Scientist: The target is a LuxR family transcriptional regulator from Pseudomonadota: MATDLDPKLAAFSKLVACCLPALGSDDFAPALIEGLRALVPIDDASVIYYGGGDLPTLVYRETPLARGGDTMERFLGGAFLLDPFYKAAAEERRFGVFRLKELAPARFRDSEYYHSWYRNCGFTDECGFLVEVGEDAFVNVALGRLTRKRFSEAQLRTLRSVQLAVEELCRGHWTSESGSGEGIRRHLHLALDDFGSSLLTERETQVINLVLHGHSTKSVATRLGISVETVKLHRKHAYAKLEVSSQAELFYLFLDSLMSSRDYRGGDTLVSYLAKPSPPASR

The starting binder is this miniprotein: MDFLSLLKSGSGSFSFIARRPKSGSEVRVEASAFKDDDGETRYRIELEYRDEEGSESFSFEFDSPELAAQNLSLLRKLLSLYFKVEDRFSF

Predicted structure:
């Protein structure tokens, strides 16, 4: 933990002065970001709440999407499952201040998830707070750079120096809720794990799951204990069975199948998705 | 300590000081009740920080002694994370 660093008094006082008047109101998240911006340069920020086993709630977003589209709606509806910050907090129970590269697999920036999500968000670098605010409840305070400059190590140390204060402010703002293992988020995790299993072998399903999470072919091979050549073969066969020709098509097939499952009850979302009449063709 | 009861009683002001021994950095916090221009009771928390680079003050006002007490308790907790806190009271 980087909680043994003492913050500068001005930094601590500014953060507290911004946040306390806004505690318990809709102004809290923008006040928190204003306080953090006084400490380090931040080009864009968002605050996402994960609680009660529900889909994530977008609490605050500063700027309109620079790249267009409804990528936030896609994120909140299912793509969040593939976000390294979400995985770290929800699956690995890691909390604190992190850079994206500390949480993501090697070469994550080459993945379709990165290009389809982070490029559309406009971030060139990201760090943030993952704050546990209750049983099965946490907040992601996402801080981005939209320029070529990255967050420096000194800037990360500054953020870590106020980590305890940010945590207590967030806990004072968000009430704890008991989570259940039966919420919609748990069901979406099962849908991701089972995606494609009705058409694919177990090995093929494992390979495409890791590909969706942004693992390189080399990383997949290491994690599964098989050769790179074998991974490439499994991926080729899986793509043929799914009738996709690229990682982008795989990513959108997953999201489309998930979003069209109104009453998901477990199993492979492709079963019901492929049984539905096709929507009108678009070019 | 029951900040809410003391604020409601109108029995004075509260203050505490948070210090870092090595740097001499100091935060002074004072909470009190007062009457506004319409005669309504309001509550104020004043925070002054001071270090070798200078000083800065903030003031927060509340209509509710419950909200003021909650903020004061959280502020004391936040200061305790980084400073040694000494309570002072006026009665």

All structures and binding effects discussed here are computed predictions, with no experimental measurements behind them.

What does L81Y+Y82R do to the binder?

Colleague: It ranks far worse than the starting design. In the binder's second helix, L81 lay against target L164, while Y82 packed on target P7, F12 and A165 and hydrogen-bonded to the backbone of S161 and A165. The variant has no reliable binding pose. A charged arginine may suit that largely nonpolar site poorly, but the bulkier Y81 could also be responsible.

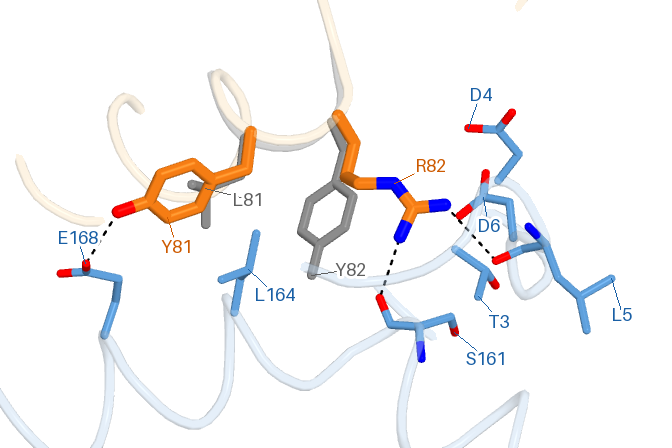
L81Y+Y82R near target D6, S161, L164 and E168, with old side chains in gray, new ones in orange and target residues in blue. The close-ups each come from a single predicted structure, whose polar contacts are dashed; only those that persist from model to model count as bonds in the text.

Scientist: What about R20L?

Colleague: It is predicted to destabilize the complex severely. From a binder loop, R20 touched target D6 and hydrogen-bonded to the backbone of P7. Leucine's side chain offers neither a hydrogen-bond donor nor a positive charge to complement D6, which may be why no dependable pose emerges.

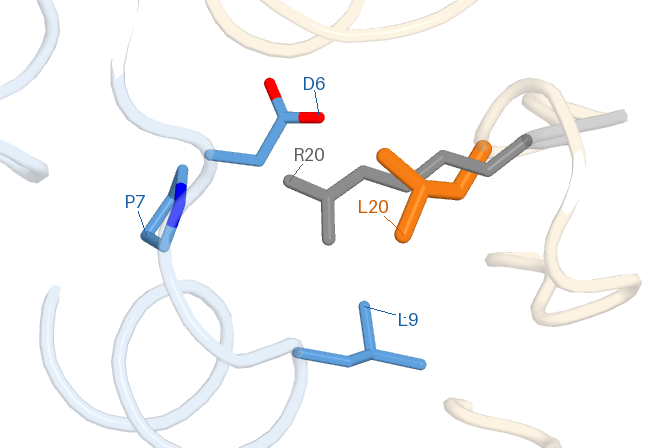
R20L, overlaid on the earlier design's pose, beside target D6, P7 and L9.

Scientist: How does L47M+E53D+F83M fare?

Colleague: This variant ranks far better and becomes the best design so far. On the binder's third strand, M47 settles against target S13, which leucine only grazed. In the loops, D53 brushes target K8, where glutamate had no lasting contact, and M83 keeps target L9 while giving up F12. Binder N71 also comes to rest on target L20. Flexible methionines may fit the surface more easily, but no single mutation can be credited.

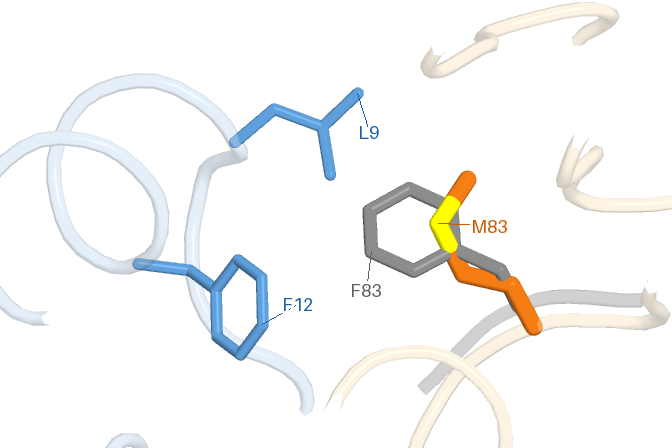
F83M beside target L9 and F12.

Scientist: And R50L+Y82F on that background?

Colleague: The pair is predicted to be strongly deleterious, and no convincing pose remains. Binder R50, on the third strand, hardly reached target L9. Phenylalanine at 82 keeps the ring but lacks the hydroxyl, so losing the hydrogen bonds to target S161 and A165 is a plausible cause. An effect of R50L cannot be excluded.

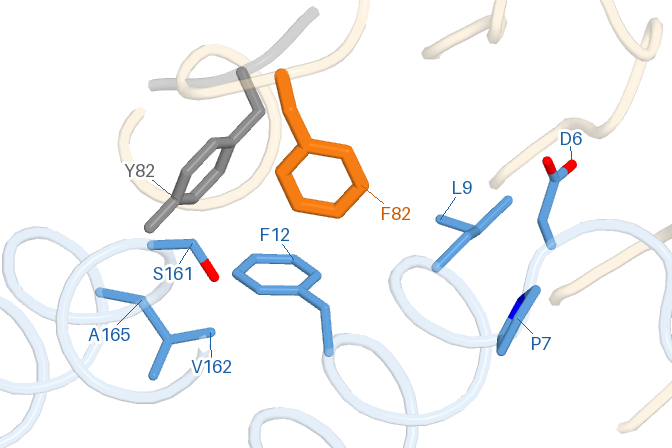
Y82F among target P7, F12, S161 and A165.

Scientist: What happens with S25T+L74F?

Colleague: It ranks far worse, despite some new contacts. In a binder loop, T25 sits more closely on target L9 than serine did. In the second helix, F74 keeps leucine's partners, target L20 and L23, and extends to E168, L169 and G172. Binder L75 also reaches target L20, but N71 loses it, and binder M47 and F58 both leave target S13. The larger ring may shift the binder's seating, though the two mutations are not separated.

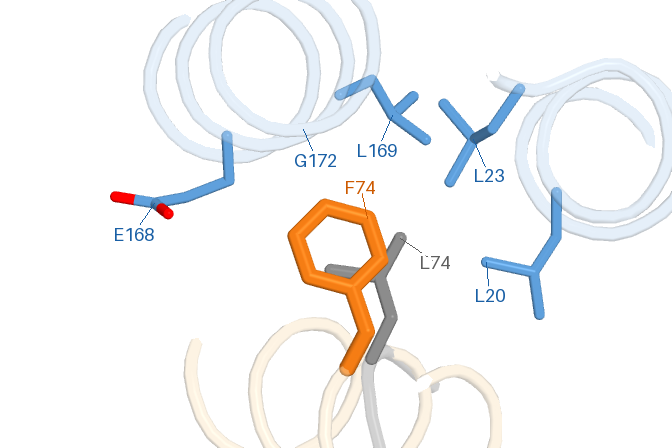
L74F with target L20, L23, E168, L169 and G172.

Scientist: What does Y82P do on its own?

Colleague: It is predicted to destabilize the complex greatly. Proline retains only target F12, dropping tyrosine's packing on D6, P7 and A165 along with its hydrogen bonds. Binder L75 and L81 pick up contacts, while L78 loses target F12 and F58 loses target S13. Proline can also distort a helix, so both the missing phenol group and backbone strain could contribute.

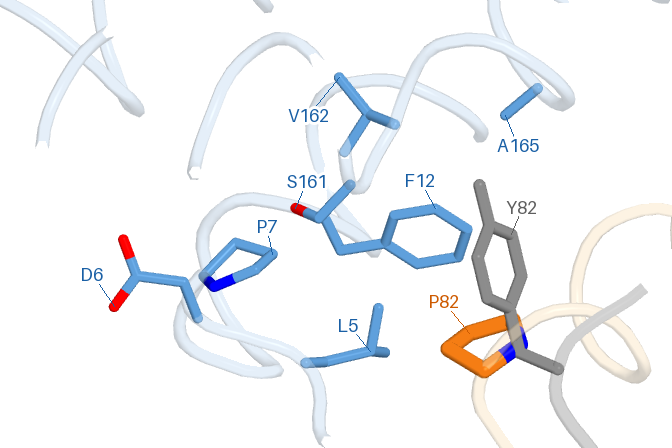
Y82P near target D6, P7, F12, S161 and A165.

Scientist: How about E26I+N71D+L79R?

Colleague: That combination ranks far worse, with no trustworthy pose. Binder E26, on the second strand, only skimmed target L9. In the second helix, N71 rested on target L20 and L79 on target F12. Placing charges against those hydrophobic side chains is probably costly, although the blame cannot be assigned to one mutation.

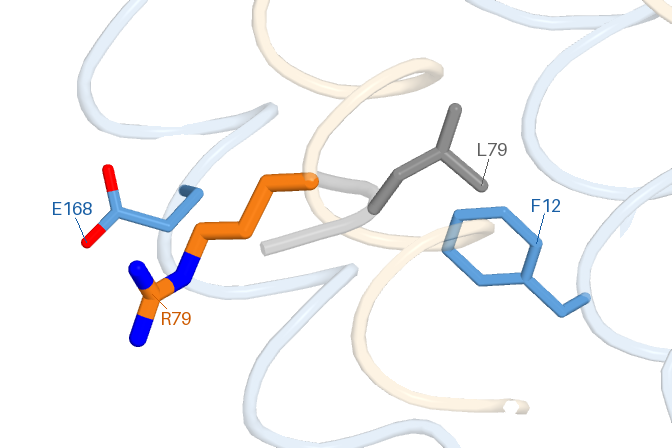
L79R, superimposed on the earlier design's pose, with target F12 and E168.

Scientist: What is the outcome for S25D+E26S?

Colleague: It is predicted to be beneficial, and both mutations carry forward. Binder D25 packs against target L9, which serine scarcely met, while position 26 stays marginal. Binder L75 also gains target L20. Aspartate is no natural partner for leucine, so these contacts do not fully explain the gain; the loop's shape may matter.

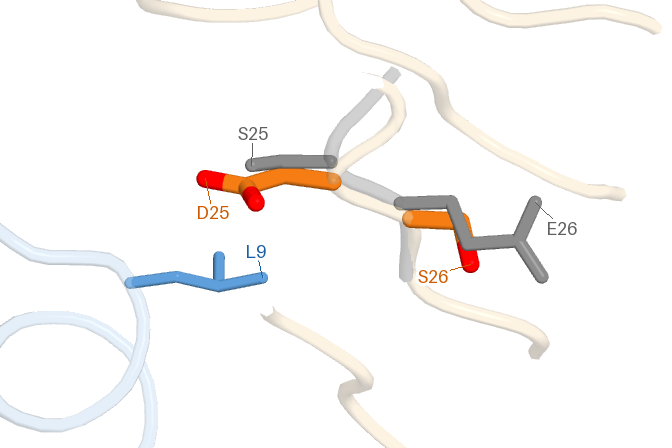
S25D+E26S next to target L9.

Scientist: What about F58Y+L79V?

Colleague: The predicted effect is neutral, so the best design so far stands. On the binder's fourth strand, Y58 keeps target S13 and A17 but loses K14. V79 still meets target F12, and binder R20 gains target L9. Keeping a ring at 58 and a hydrophobic side chain at 79 appears to be tolerated.

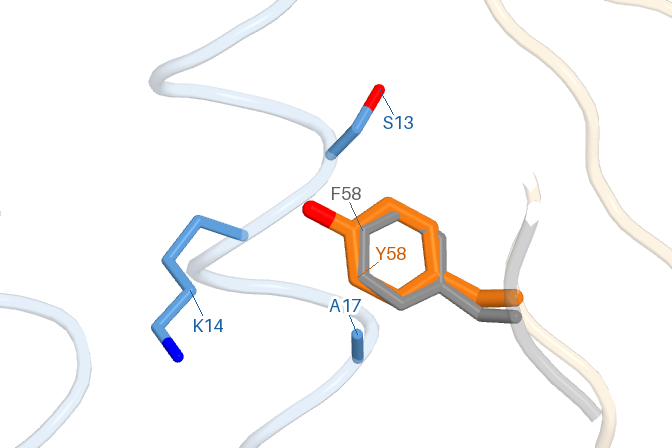
F58Y against target S13, K14 and A17.

Scientist: And F58L?

Colleague: It ranks worse. Binder F58 spanned target S13, K14 and A17, whereas leucine reaches only A17. Taken with the tyrosine variant, this suggests that a broad aromatic face covers this stretch of target helix better than a smaller branched side chain.

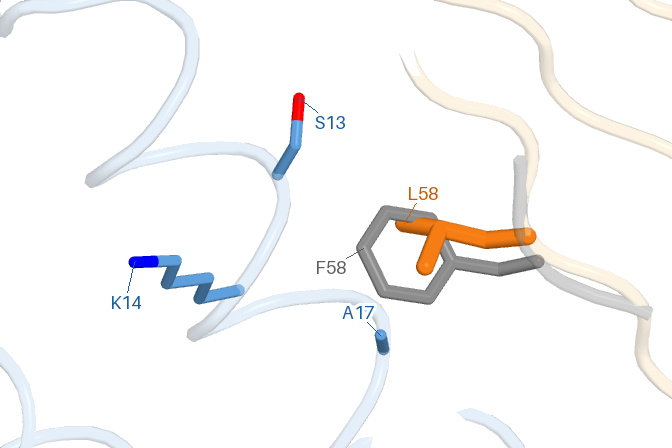
F58L against target S13, K14 and A17.

Scientist: What does D51N do?

Colleague: The mutation is predicted to be deleterious. On the binder's third strand, D51 lightly touched target L9 and A10, and asparagine keeps only the faint L9 contact. So small a difference hardly explains the result. The negative charge may help support the binder's own structure, but that is conjecture.

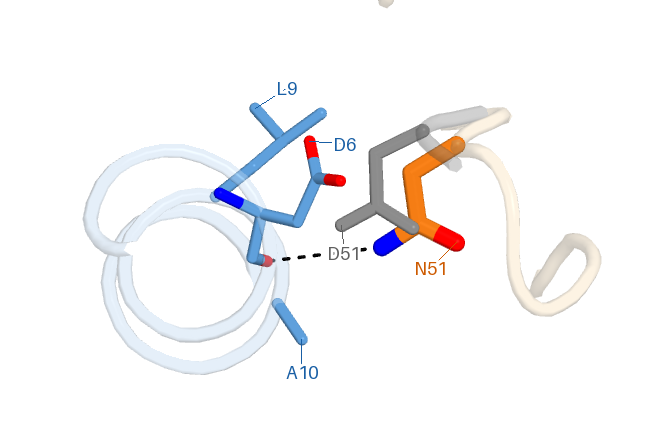
D51N near target D6, L9 and A10.

Scientist: How does N71R compare?

Colleague: It is predicted to stabilize the complex and becomes the best design so far. By this stage, binder N71 only grazed target L20 and L23. Arginine packs on both and hydrogen-bonds to their backbones. Its long aliphatic stem can lie along the leucines while its tip donates to carbonyls at the end of the target helix. The aspartate in the earlier triple variant offers neither that reach nor those donors.

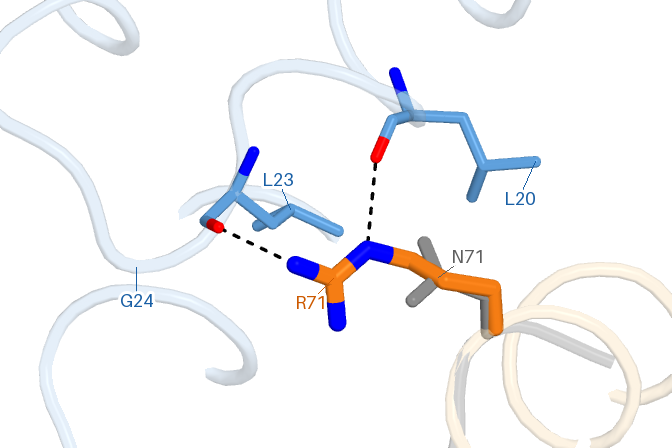
N71R beside target L20, L23 and G24.

Scientist: What comes of S26E+D63S?

Colleague: It ranks about the same and is not kept. Binder position 26 remains at the fringe of target L9, and loop position 63 has no persistent target contact with either side chain. Elsewhere, binder R20 gains a hydrogen bond to the target L5 backbone, and binder D53 forms a salt bridge with target K8. Binder Y82 trades target P7 for L5, and F58 loses target S13. Since glutamate returns at 26 without an evident cost, D25 may have mattered more in the earlier pair.

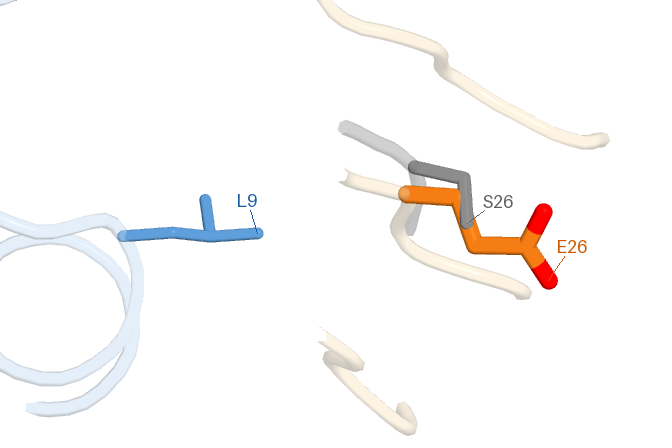
S26E next to target L9.

Scientist: And D63S alone?

Colleague: It is also predicted to be neutral and is left out. Binder position 63 stays away from the target. The D53 salt bridge to target K8 appears again, binder R20 switches its hydrogen bond from target P7 to L5, and binder L81 makes a backbone hydrogen bond with target T3. Binder Y82 loses target P7, and F58 loses target S13. These distant shifts may reflect flexibility, particularly at the target's N-terminus. They also suggest that losing the S13 contact need not be costly in itself.

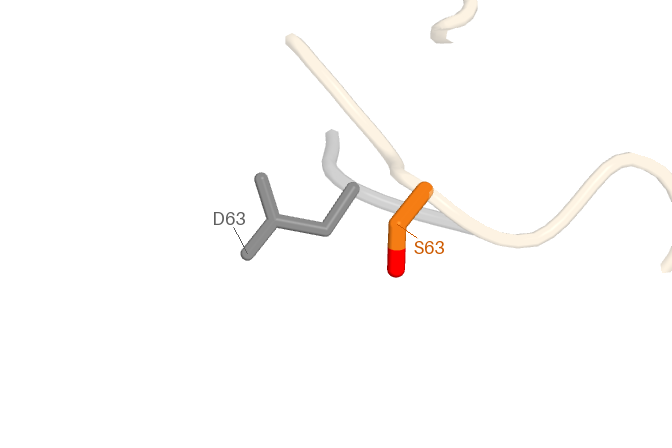
D63S, with no target residue near enough to be drawn.

Scientist: Which design is best overall?

Colleague: The one carrying S25D+E26S+L47M+E53D+N71R+F83M. It ranks far better than the starting design and has a confidently predicted interface.

Its sequence is: MDFLSLLKSGSGSFSFIARRPKSGDSVRVEASAFKDDDGETRYRIEMEYRDEDGSESFSFEFDSPELAAQRLSLLRKLLSLYMKVEDRFSF

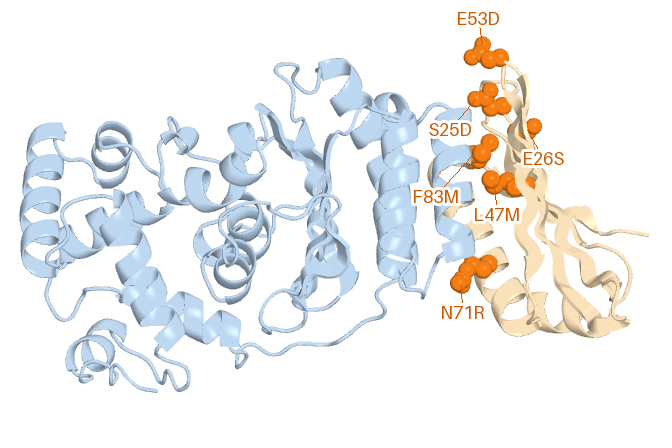
The final complex, with the target in pale blue, the binder in pale orange and side chains that differ from the start as orange spheres.

Scientist: What does this target want from a binder?

Colleague: The predictions favor a mostly hydrophobic surface, edged with hydrogen bonds to the target's backbone. From the binder's sheet, V27, M47, Y49, F58 and F60 cover the target's stretch from L9 to P21, with an aromatic ring preferred at 58. Binder D25 and M83 add to the cover on target L9. From the binder's helix, L74, L75, L78 and L81 meet target V16, L20, L23, L164, A165 and L169.

The favored polar anchors on the binder are R20 near target P7, R71 at target L20 and L23, and Y82 at target S161 and A165. Binder E56 and K77 form salt bridges with target K14 and E168, though neither was varied.

The predictions argue against leucine at binder position 20 or 58, asparagine at 51 and proline at 82. Other replacements at 82, tyrosine at 81, phenylalanine at 74, aspartate at 71 and arginine at 79 are suspect, but appeared only alongside other mutations.